Reading a Helical Binder Against a Thioredoxin Family Protein

The target is a thioredoxin family protein from a Chitinophagaceae bacterium. The binder is a small helical protein of 74 residues. Structures and outcomes alike are computed: the effect of each change is inferred from how a structure prediction model scores the interface, and nothing here is measured.

Target sequence: MKRNIIILSVLIILSSCSNTPFKNLSKVKYTTTRDEGHEGNSKIAIGIINRSVLENDTAFHWLNENYKFAKPDDANAVNAFEEKKDKFQVLIFGGTWCEDTKNLLPLFYKLADKSNYSEKNILLVAVDRTKVAVKDLHKKYNLQLLPTFIVLRNGIEVGRVVEYGKTGAIDKELGEIVSKIE
Starting binder sequence: MDPLKKVKEAFDNHPGPDKVYEVFRELFKEKKEKYDGDDDDDDDDDLRRLFRKVMRFYYRYMFKRKKQKEKQKK

Predicted complex (target, then binder):
Amino acid sequence: MKRNIIILSVLIILSSCSNTPFKNLSKVKYTTTRDEGHEGNSKIAIGIINRSVLENDTAFHWLNENYKFAKPDDANAVNAFEEKKDKFQVLIFGGTWCEDTKNLLPLFYKLADKSNYSEKNILLVAVDRTKVAVKDLHKKYNLQLLPTFIVLRNGIEVGRVVEYGKTGAIDKELGEIVSKIE
Amino acid sequence: MDPLKKVKEAFDNHPGPDKVYEVFRELFKEKKEKYDGDDDDDDDDDLRRLFRKVMRFYYRYMFKRKKQKEKQKK
């Protein structure tokens, strides 16, 4: 009788660890609206996007332009991402209209590239100025500001960087979060 | 001294954004001590907005400088 209770408890724990936010959200699915009043940014994406969506639409030219000049130079961050790359996922909330997203998302992708971190482990959720996200993800993760980078291990948040973080060096701050993953 | 001038001087030495934050933090400390005794959420929101503006300027400035250097090579 006591042995059966222990076995059931182990099964419950294992089932809980298999649930991640990327389940049922891996497919690109988004809409666009016009962003009137700003030259060069006429389009707001809403939904699940990936890097290719941004690279292949001239309305999102800021990605490739800023990527070219981004400098995620923190060696500890690059090393942590590369060493831990199969152990965590990154959930990103961003806005294609958002100046801070335009500054920081390209830097994140360059950090990922320098670290050989796979895009399959990145979920990018695009929102408009209401910050409402698909499947109420904004409520689940208590979204406040854009961009927000959330590090997940087995569906459990282990840390986040909100906007420019504490010091503006988001590569360093993300690297510190990732370095603590066992 | 003009706080924007301090930040611009830090940018000219090509530091990372964390060095620019150190300059900003020193300016925040001086301002907080001058007005200490009025501790409400509006003050924190104002300083967060200022920090965001400084960081937006830093990233735009760094991107602009790299574009100019590439043009001057050719």

The target site has three parts. One helix offers acidic Glu99 and Asp100, then Asn103, Leu104 and Leu107. A second region offers Glu65, Asn66, Lys68 and Phe69, with Lys71 just beyond. A loop running from Glu163 to Ala169 includes Tyr164, Thr167 and Gly168. The site thus mixes greasy patches with charges of both signs.

The binder meets it mainly with its third helix, where Phe51, Met55, Tyr59 and Phe63 supply greasy contacts and Arg52, Arg56, Arg60 and Glu70 form salt bridges. Pro17 and Tyr21, on the second helix, reach the loop. Each trial below alters the best design so far, called the baseline. Before reading on in each, try to guess the outcome.

1. The change is Tyr21 to Asn, on the binder's second helix. In the starting design Tyr21 rests against the target's Thr167. The calculation neither favors nor disfavors the change, so the baseline keeps Tyr21. Asn21 still touches Thr167, which may be why losing the ring costs so little here.

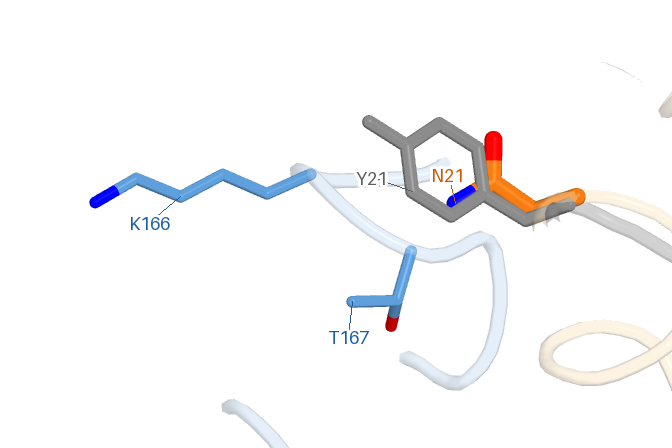
Close-up of Tyr21 to Asn, with the old side chain gray, the new one orange, and the target's Lys166 and Thr167 blue. Each close-up shows one of several predicted models, with close polar atoms joined by dashes; the text follows the consensus of the predictions, so the two can differ.

2. The change is Lys66 to Leu, on the third helix. Lys66 lies against the target's Phe69 and Lys71, and its positive charge sits close to that of Lys71. The change is predicted to bind more tightly, and Leu66 joins the baseline. Leu66 keeps the contact with Phe69. Probably it helps to remove a like charge and to give Phe69 a greasy partner.

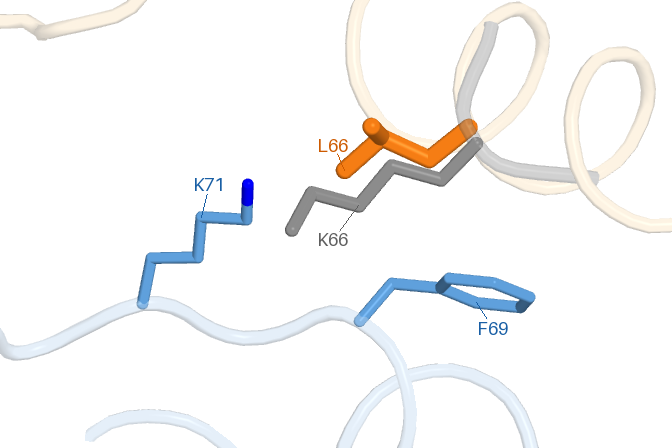
Close-up of Lys66 to Leu beside the target's Phe69 and Lys71.

3. The change is Tyr59 to Glu, in the middle of the third helix. Tyr59 touches the target's Asn103, Leu104 and Tyr164, and its side chain hydrogen-bonds to the backbone of Gly168. The change is strongly disfavored by the calculation, and Tyr59 stays. The model no longer settles on a way for the two proteins to dock, so there are no new contacts to read. A likely reason is that Glu lacks the aromatic ring and brings a charge to a spot beside Leu104.

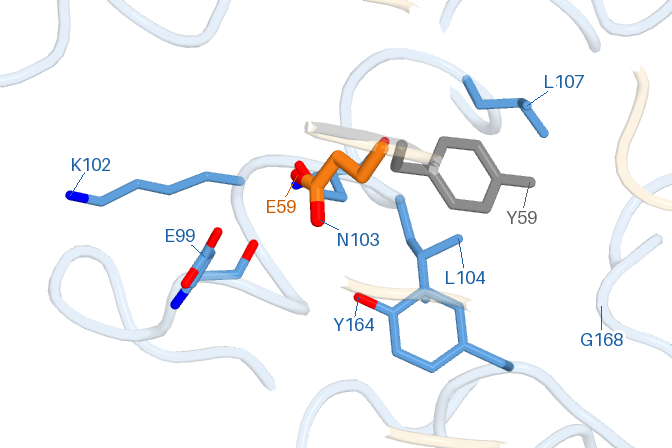
Close-up of Tyr59 to Glu, the variant laid onto the earlier design's pose, with the target's Glu99, Lys102, Asn103, Leu104, Leu107, Tyr164 and Gly168.

4. The change is Arg52 to Asn, on the third helix. Arg52 lies against the target's Glu163 and forms a salt bridge with it. The change is expected to leave affinity about where it was, and the baseline keeps Arg52. Asn52 hydrogen-bonds to Glu163 and also touches Tyr164. These polar and neighboring contacts plausibly make up for the lost charge pairing.

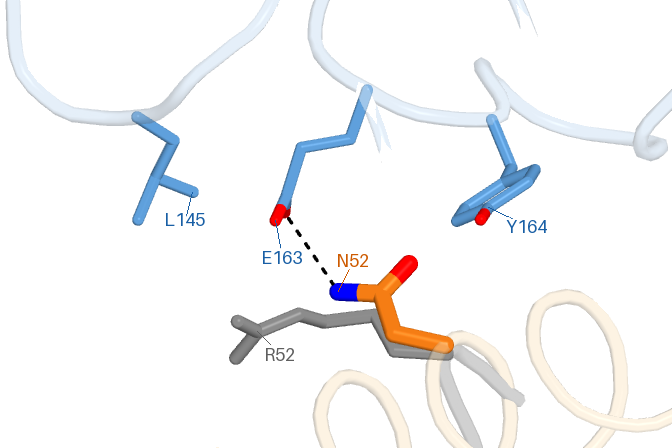
Close-up of Arg52 to Asn near the target's Leu145, Glu163 and Tyr164.

5. The change is Phe63 to Thr, one helical turn beyond Tyr59. Phe63 sits against the target's Asn66, Phe69 and Asn103. The change is predicted to bind more weakly, by a clear margin, and Phe63 stays. Thr63 makes only slight contact with Asn66 and Phe69 and none with Asn103. The small side chain probably cannot fill the space the ring occupied.

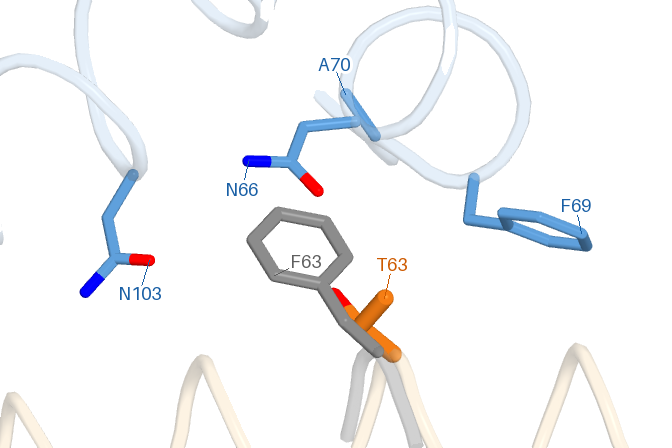
Close-up of Phe63 to Thr with the target's Asn66, Phe69, Ala70 and Asn103.

6. Two changes come together: Arg56 to Tyr and Lys67 to Glu, both on the third helix. Arg56 touches the target's Glu99 and forms a salt bridge with Asp100, while Lys67 lies against Phe69. The pair is expected to hurt badly, and neither change is kept. No reliable docked arrangement emerges. Losing a positive charge opposite two acids may contribute, but the trial cannot divide the blame between the two positions.

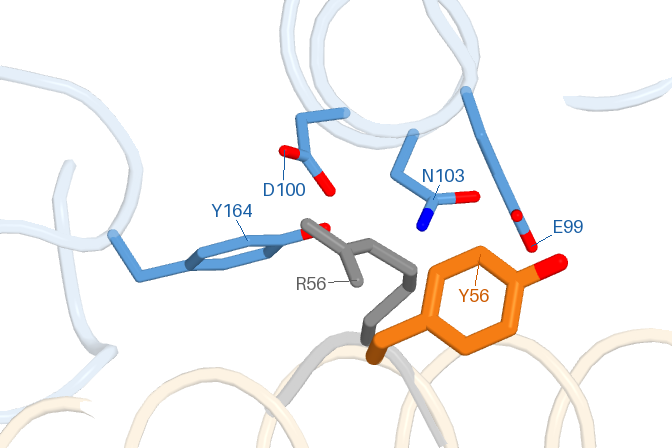
Close-up of Arg56 to Tyr, the variant laid onto the earlier design's pose, with the target's Glu99, Asp100, Asn103 and Tyr164.

7. The change is Tyr59 to Asn. As before, Tyr59 touches the target's Asn103, Leu104 and Tyr164 and hydrogen-bonds to the backbone of Gly168. The change is expected to reduce affinity sharply, so Tyr59 remains. Again the model finds no docking it trusts. Asn is uncharged, so charge alone does not explain the failures here; the loss of the large ring is the likelier common cause.

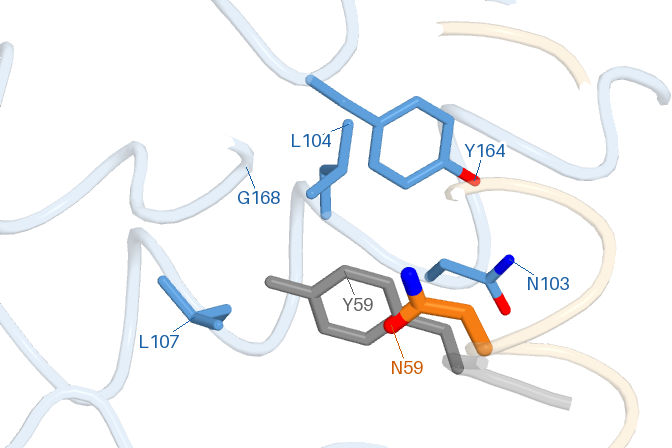
Close-up of Tyr59 to Asn with the target's Asn103, Leu104, Leu107, Tyr164 and Gly168.

8. Two changes come together: Phe28 to Trp, on the second helix, and Tyr59 to Phe. Phe28 has no steady contact with the target; Tyr59 has the contacts just described. The pair is favored by the calculation, and both Trp28 and Phe59 enter the baseline. Trp28 still has no steady target contact. Phe59 keeps Asn103, Leu104 and Tyr164 but gives up the hydrogen bond to Gly168, and Phe63 loses its touch on Asn103. The contacts therefore do not explain the gain, and it cannot be assigned to either change. They do suggest that the ring at 59 matters more than its hydroxyl.

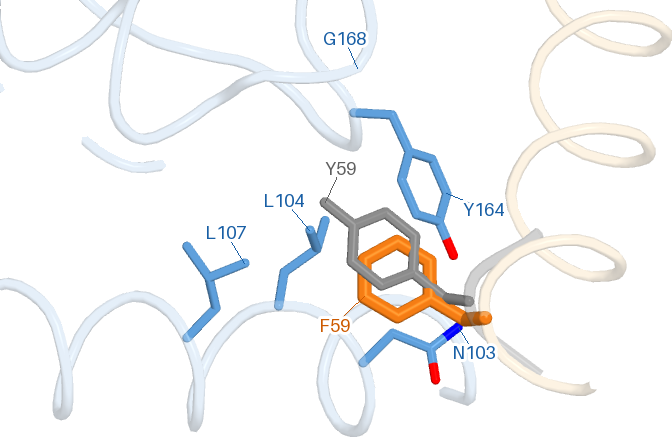
Close-up of Tyr59 to Phe with the target's Asn103, Leu104, Leu107, Tyr164 and Gly168.

9. Two changes come together: Arg52 to Met and Leu66 to Ala. In this baseline Arg52 touches the target's Asp100 and forms a salt bridge with Glu163, and Leu66 lies against Phe69 and Lys71. The pair is predicted to bind much more weakly, and the baseline is unchanged. The model gives no dependable pose. Met cannot pair with an acid and Ala offers little surface to Phe69, so either change could be at fault, or both.

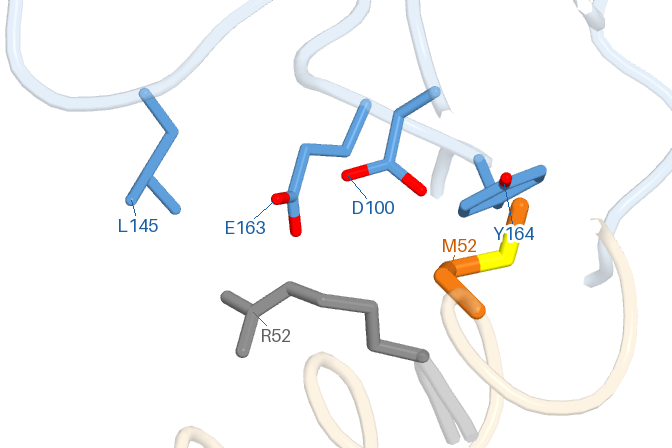
Close-up of Arg52 to Met, the variant laid onto the earlier design's pose, with the target's Asp100, Leu145, Glu163 and Tyr164.

10. The change is Phe51 to Leu, near the start of the third helix. Phe51 touches the target's Tyr164, Lys166 and Thr167. The change is expected to enhance affinity, and Leu51 becomes part of the baseline. Leu51 holds all three contacts and adds Gly168. Nearby, Tyr21 moves from Thr167 to Gly168 and Ala169, and Pro17 moves from those two residues to Lys71. Perhaps a smaller greasy side chain lets the binder sit better against this loop.

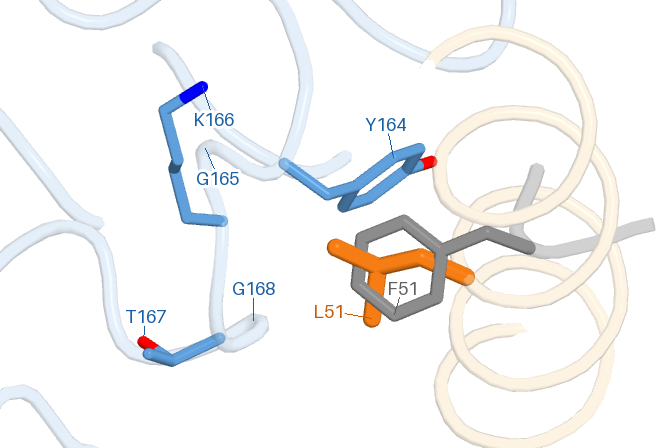
Close-up of Phe51 to Leu with the target's Tyr164, Gly165, Lys166, Thr167 and Gly168.

11. The change is Glu70 to Asp, near the end of the third helix. Glu70 forms a salt bridge with the target's Lys68 and lies against Phe69. The change is strongly disfavored, and Glu70 stays. Yet Asp70 shows the same salt bridge and the same contact with Phe69, and Arg52 even gains a contact with Glu163. The listed contacts do not explain the loss. Asp has the same charge on a shorter side chain, so reach may matter, but that is a guess.

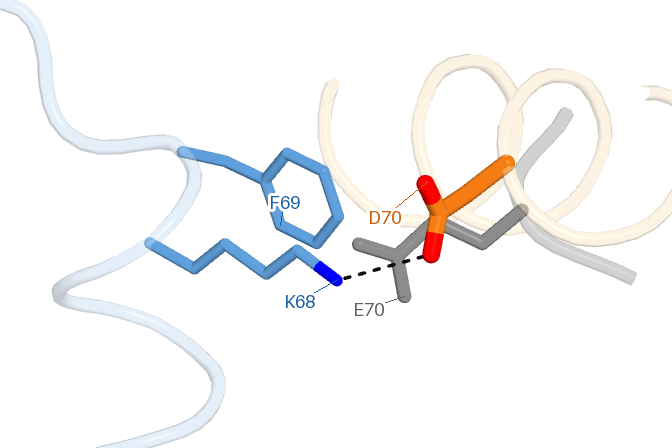
Close-up of Glu70 to Asp with the target's Lys68 and Phe69.

12. Two changes come together: Arg52 to Asn and Glu70 to Asp. Arg52 forms a salt bridge with the target's Glu163; Glu70 pairs with Lys68 and touches Phe69. The calculation disfavors the pair heavily, and the baseline stands. Asn52 hydrogen-bonds to Glu163 and touches Tyr164, and Asp70 keeps both of its contacts. Tyr21 slips back to Thr167, Pro17 loses Lys71, and the binder's Asp18 gains a salt bridge with Lys172. Since Glu70 to Asp is just as strongly disfavored alone on this baseline, it may account for much of the result; Asn52's share is unknown.

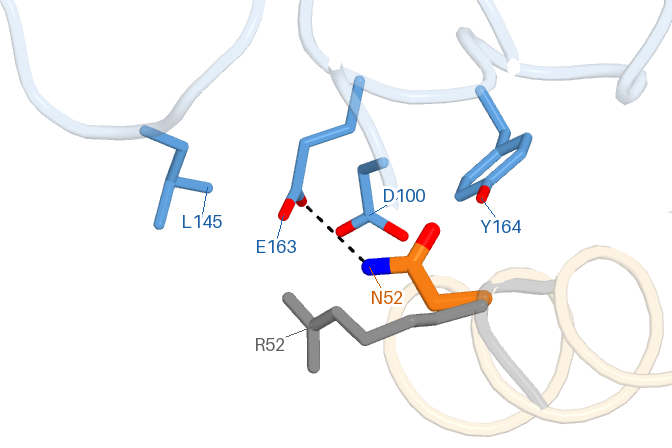
Close-up of Arg52 to Asn with the target's Asp100, Leu145, Glu163 and Tyr164.

13. The change is Phe59 to Leu. Phe59 touches the target's Asn103, Leu104 and Tyr164. The change is predicted to bind far more weakly, and Phe59 stays. No trustworthy docking is found. Leu is greasy, so greasiness alone seems not to be enough; the position appears to need an aromatic ring.

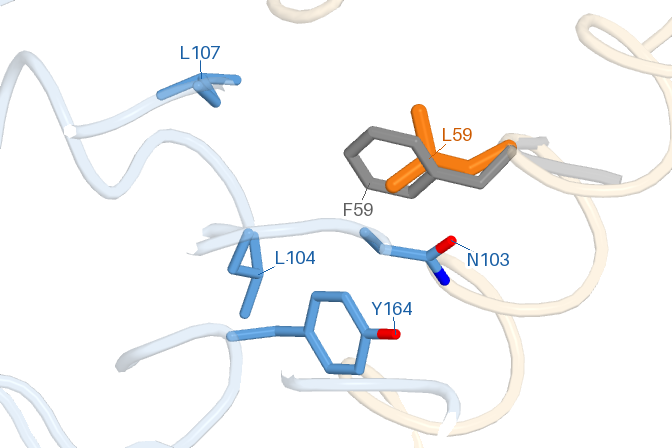
Close-up of Phe59 to Leu, the variant laid onto the earlier design's pose, with the target's Asn103, Leu104, Leu107 and Tyr164.

14. The change is Tyr21 to Asn again, now on a different baseline, where Tyr21 touches the target's Gly168 and Ala169. This time the change is expected to hurt greatly, and Tyr21 is kept. Asn21 only grazes Thr167 and Gly168, and Glu70 loses its contact with Phe69, although Arg52 gains Glu163 and Phe59 gains Leu107. In the first trial Asn21 kept its one contact; here it loses most of what Tyr21 had, which may explain the difference.

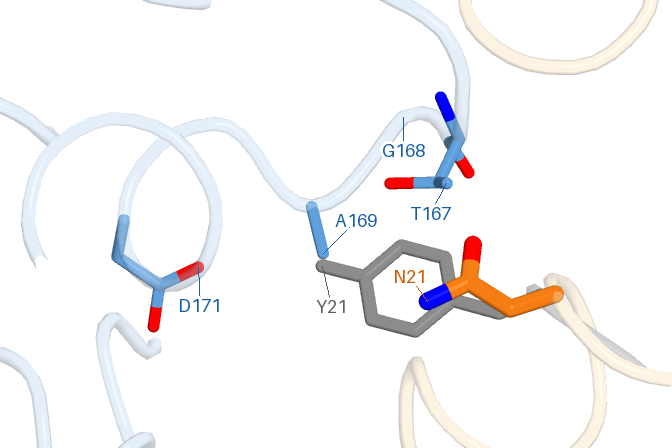
Close-up of Tyr21 to Asn with the target's Thr167, Gly168, Ala169 and Asp171.

15. The change is Asp18 to Leu, on the second helix. Asp18 has no steady contact with the target. The change is disfavored by a wide margin, and Asp18 stays. Leu18 makes faint contact with Lys172. Tyr21 returns to Thr167, Pro17 loses Lys71, and Phe59 gains Leu107. These shifts do not clearly account for so large a loss, though trading an acid for a greasy side chain near a lysine is unlikely to help.

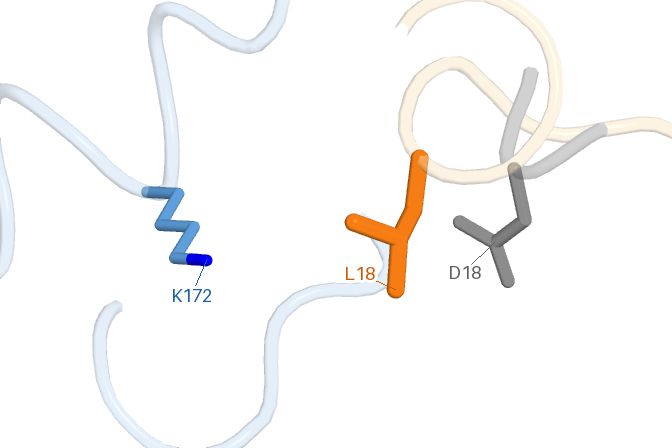
Close-up of Asp18 to Leu with the target's Lys172.

16. The change is Phe63 to Leu. Phe63 touches the target's Asn66 and Phe69. The change is expected to reduce affinity severely, and Phe63 is retained. Leu63 keeps Phe69 but loses Asn66. Elsewhere, Tyr21 moves back to Thr167 and Arg56 loses Tyr164, while Arg52 gains Tyr164 and Phe59 gains Phe69. As with Thr63, the ring is gone, and its loss is the likely shared cause.

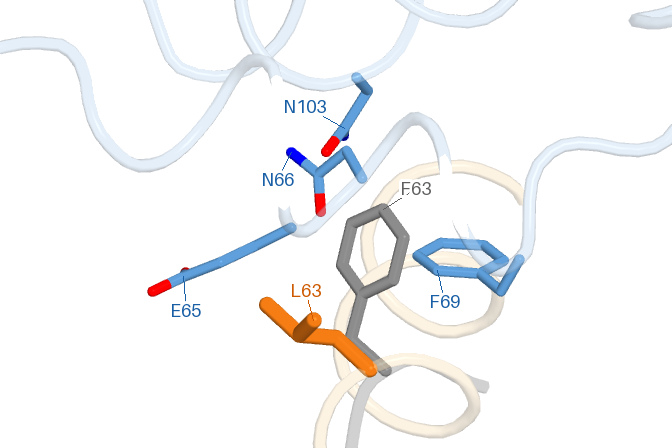
Close-up of Phe63 to Leu with the target's Glu65, Asn66, Phe69 and Asn103.

The overall best design is the baseline set in trial 10. It carries Trp28, Leu51, Phe59 and Leu66, and is predicted to bind far more tightly than the starting design.

Final binder sequence: MDPLKKVKEAFDNHPGPDKVYEVFRELWKEKKEKYDGDDDDDDDDDLRRLLRKVMRFYFRYMFKRLKQKEKQKK

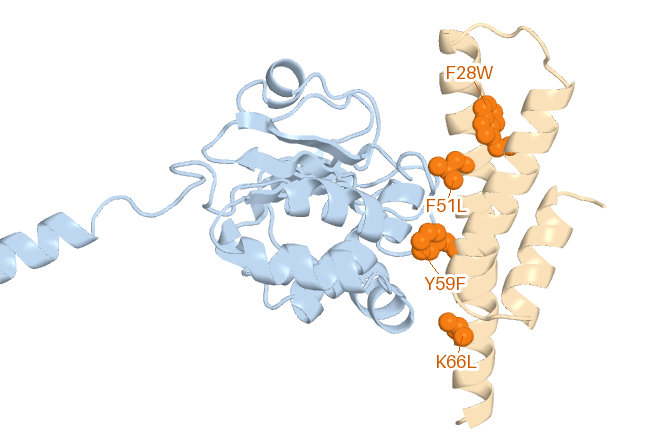
The whole final complex, with the target pale blue, the binder pale orange, and the side chains that differ from the start shown as orange spheres.

What does this target want from a binder? The predictions favor a helix with a greasy, partly aromatic stripe flanked by charges that match the target's. Position 59, against Asn103, Leu104 and Tyr164, needs an aromatic ring: Tyr and Phe both dock, while Glu, Asn and Leu do not. Position 63, by Asn66 and Phe69, also favors Phe over Thr or Leu. Position 51, facing the loop, favors Leu over Phe. Position 66, beside Phe69 and Lys71, favors Leu over Lys; Ala there is doubtful, having been tried only alongside Met52.

For charge, Glu70 opposite Lys68 should stay Glu, since even Asp is disfavored. Arg56 and Arg60 face Glu99 and Asp100, so keeping them positive is sensible, though Arg56 was changed only together with Lys67 and Arg60 never. At position 52, Asn is a neutral swap in the early baseline, and Met remains unresolved. On the second helix, Tyr21 matters once it reaches Gly168 and Ala169, and Asp18 is best left alone. The value of Trp28 is not isolated.

The things to avoid are polar or non-aromatic side chains at 59, smaller ones at 63, and positive charge next to Lys71. It is also wise to retest a neutral change after the baseline moves, because its predicted effect can change with its surroundings.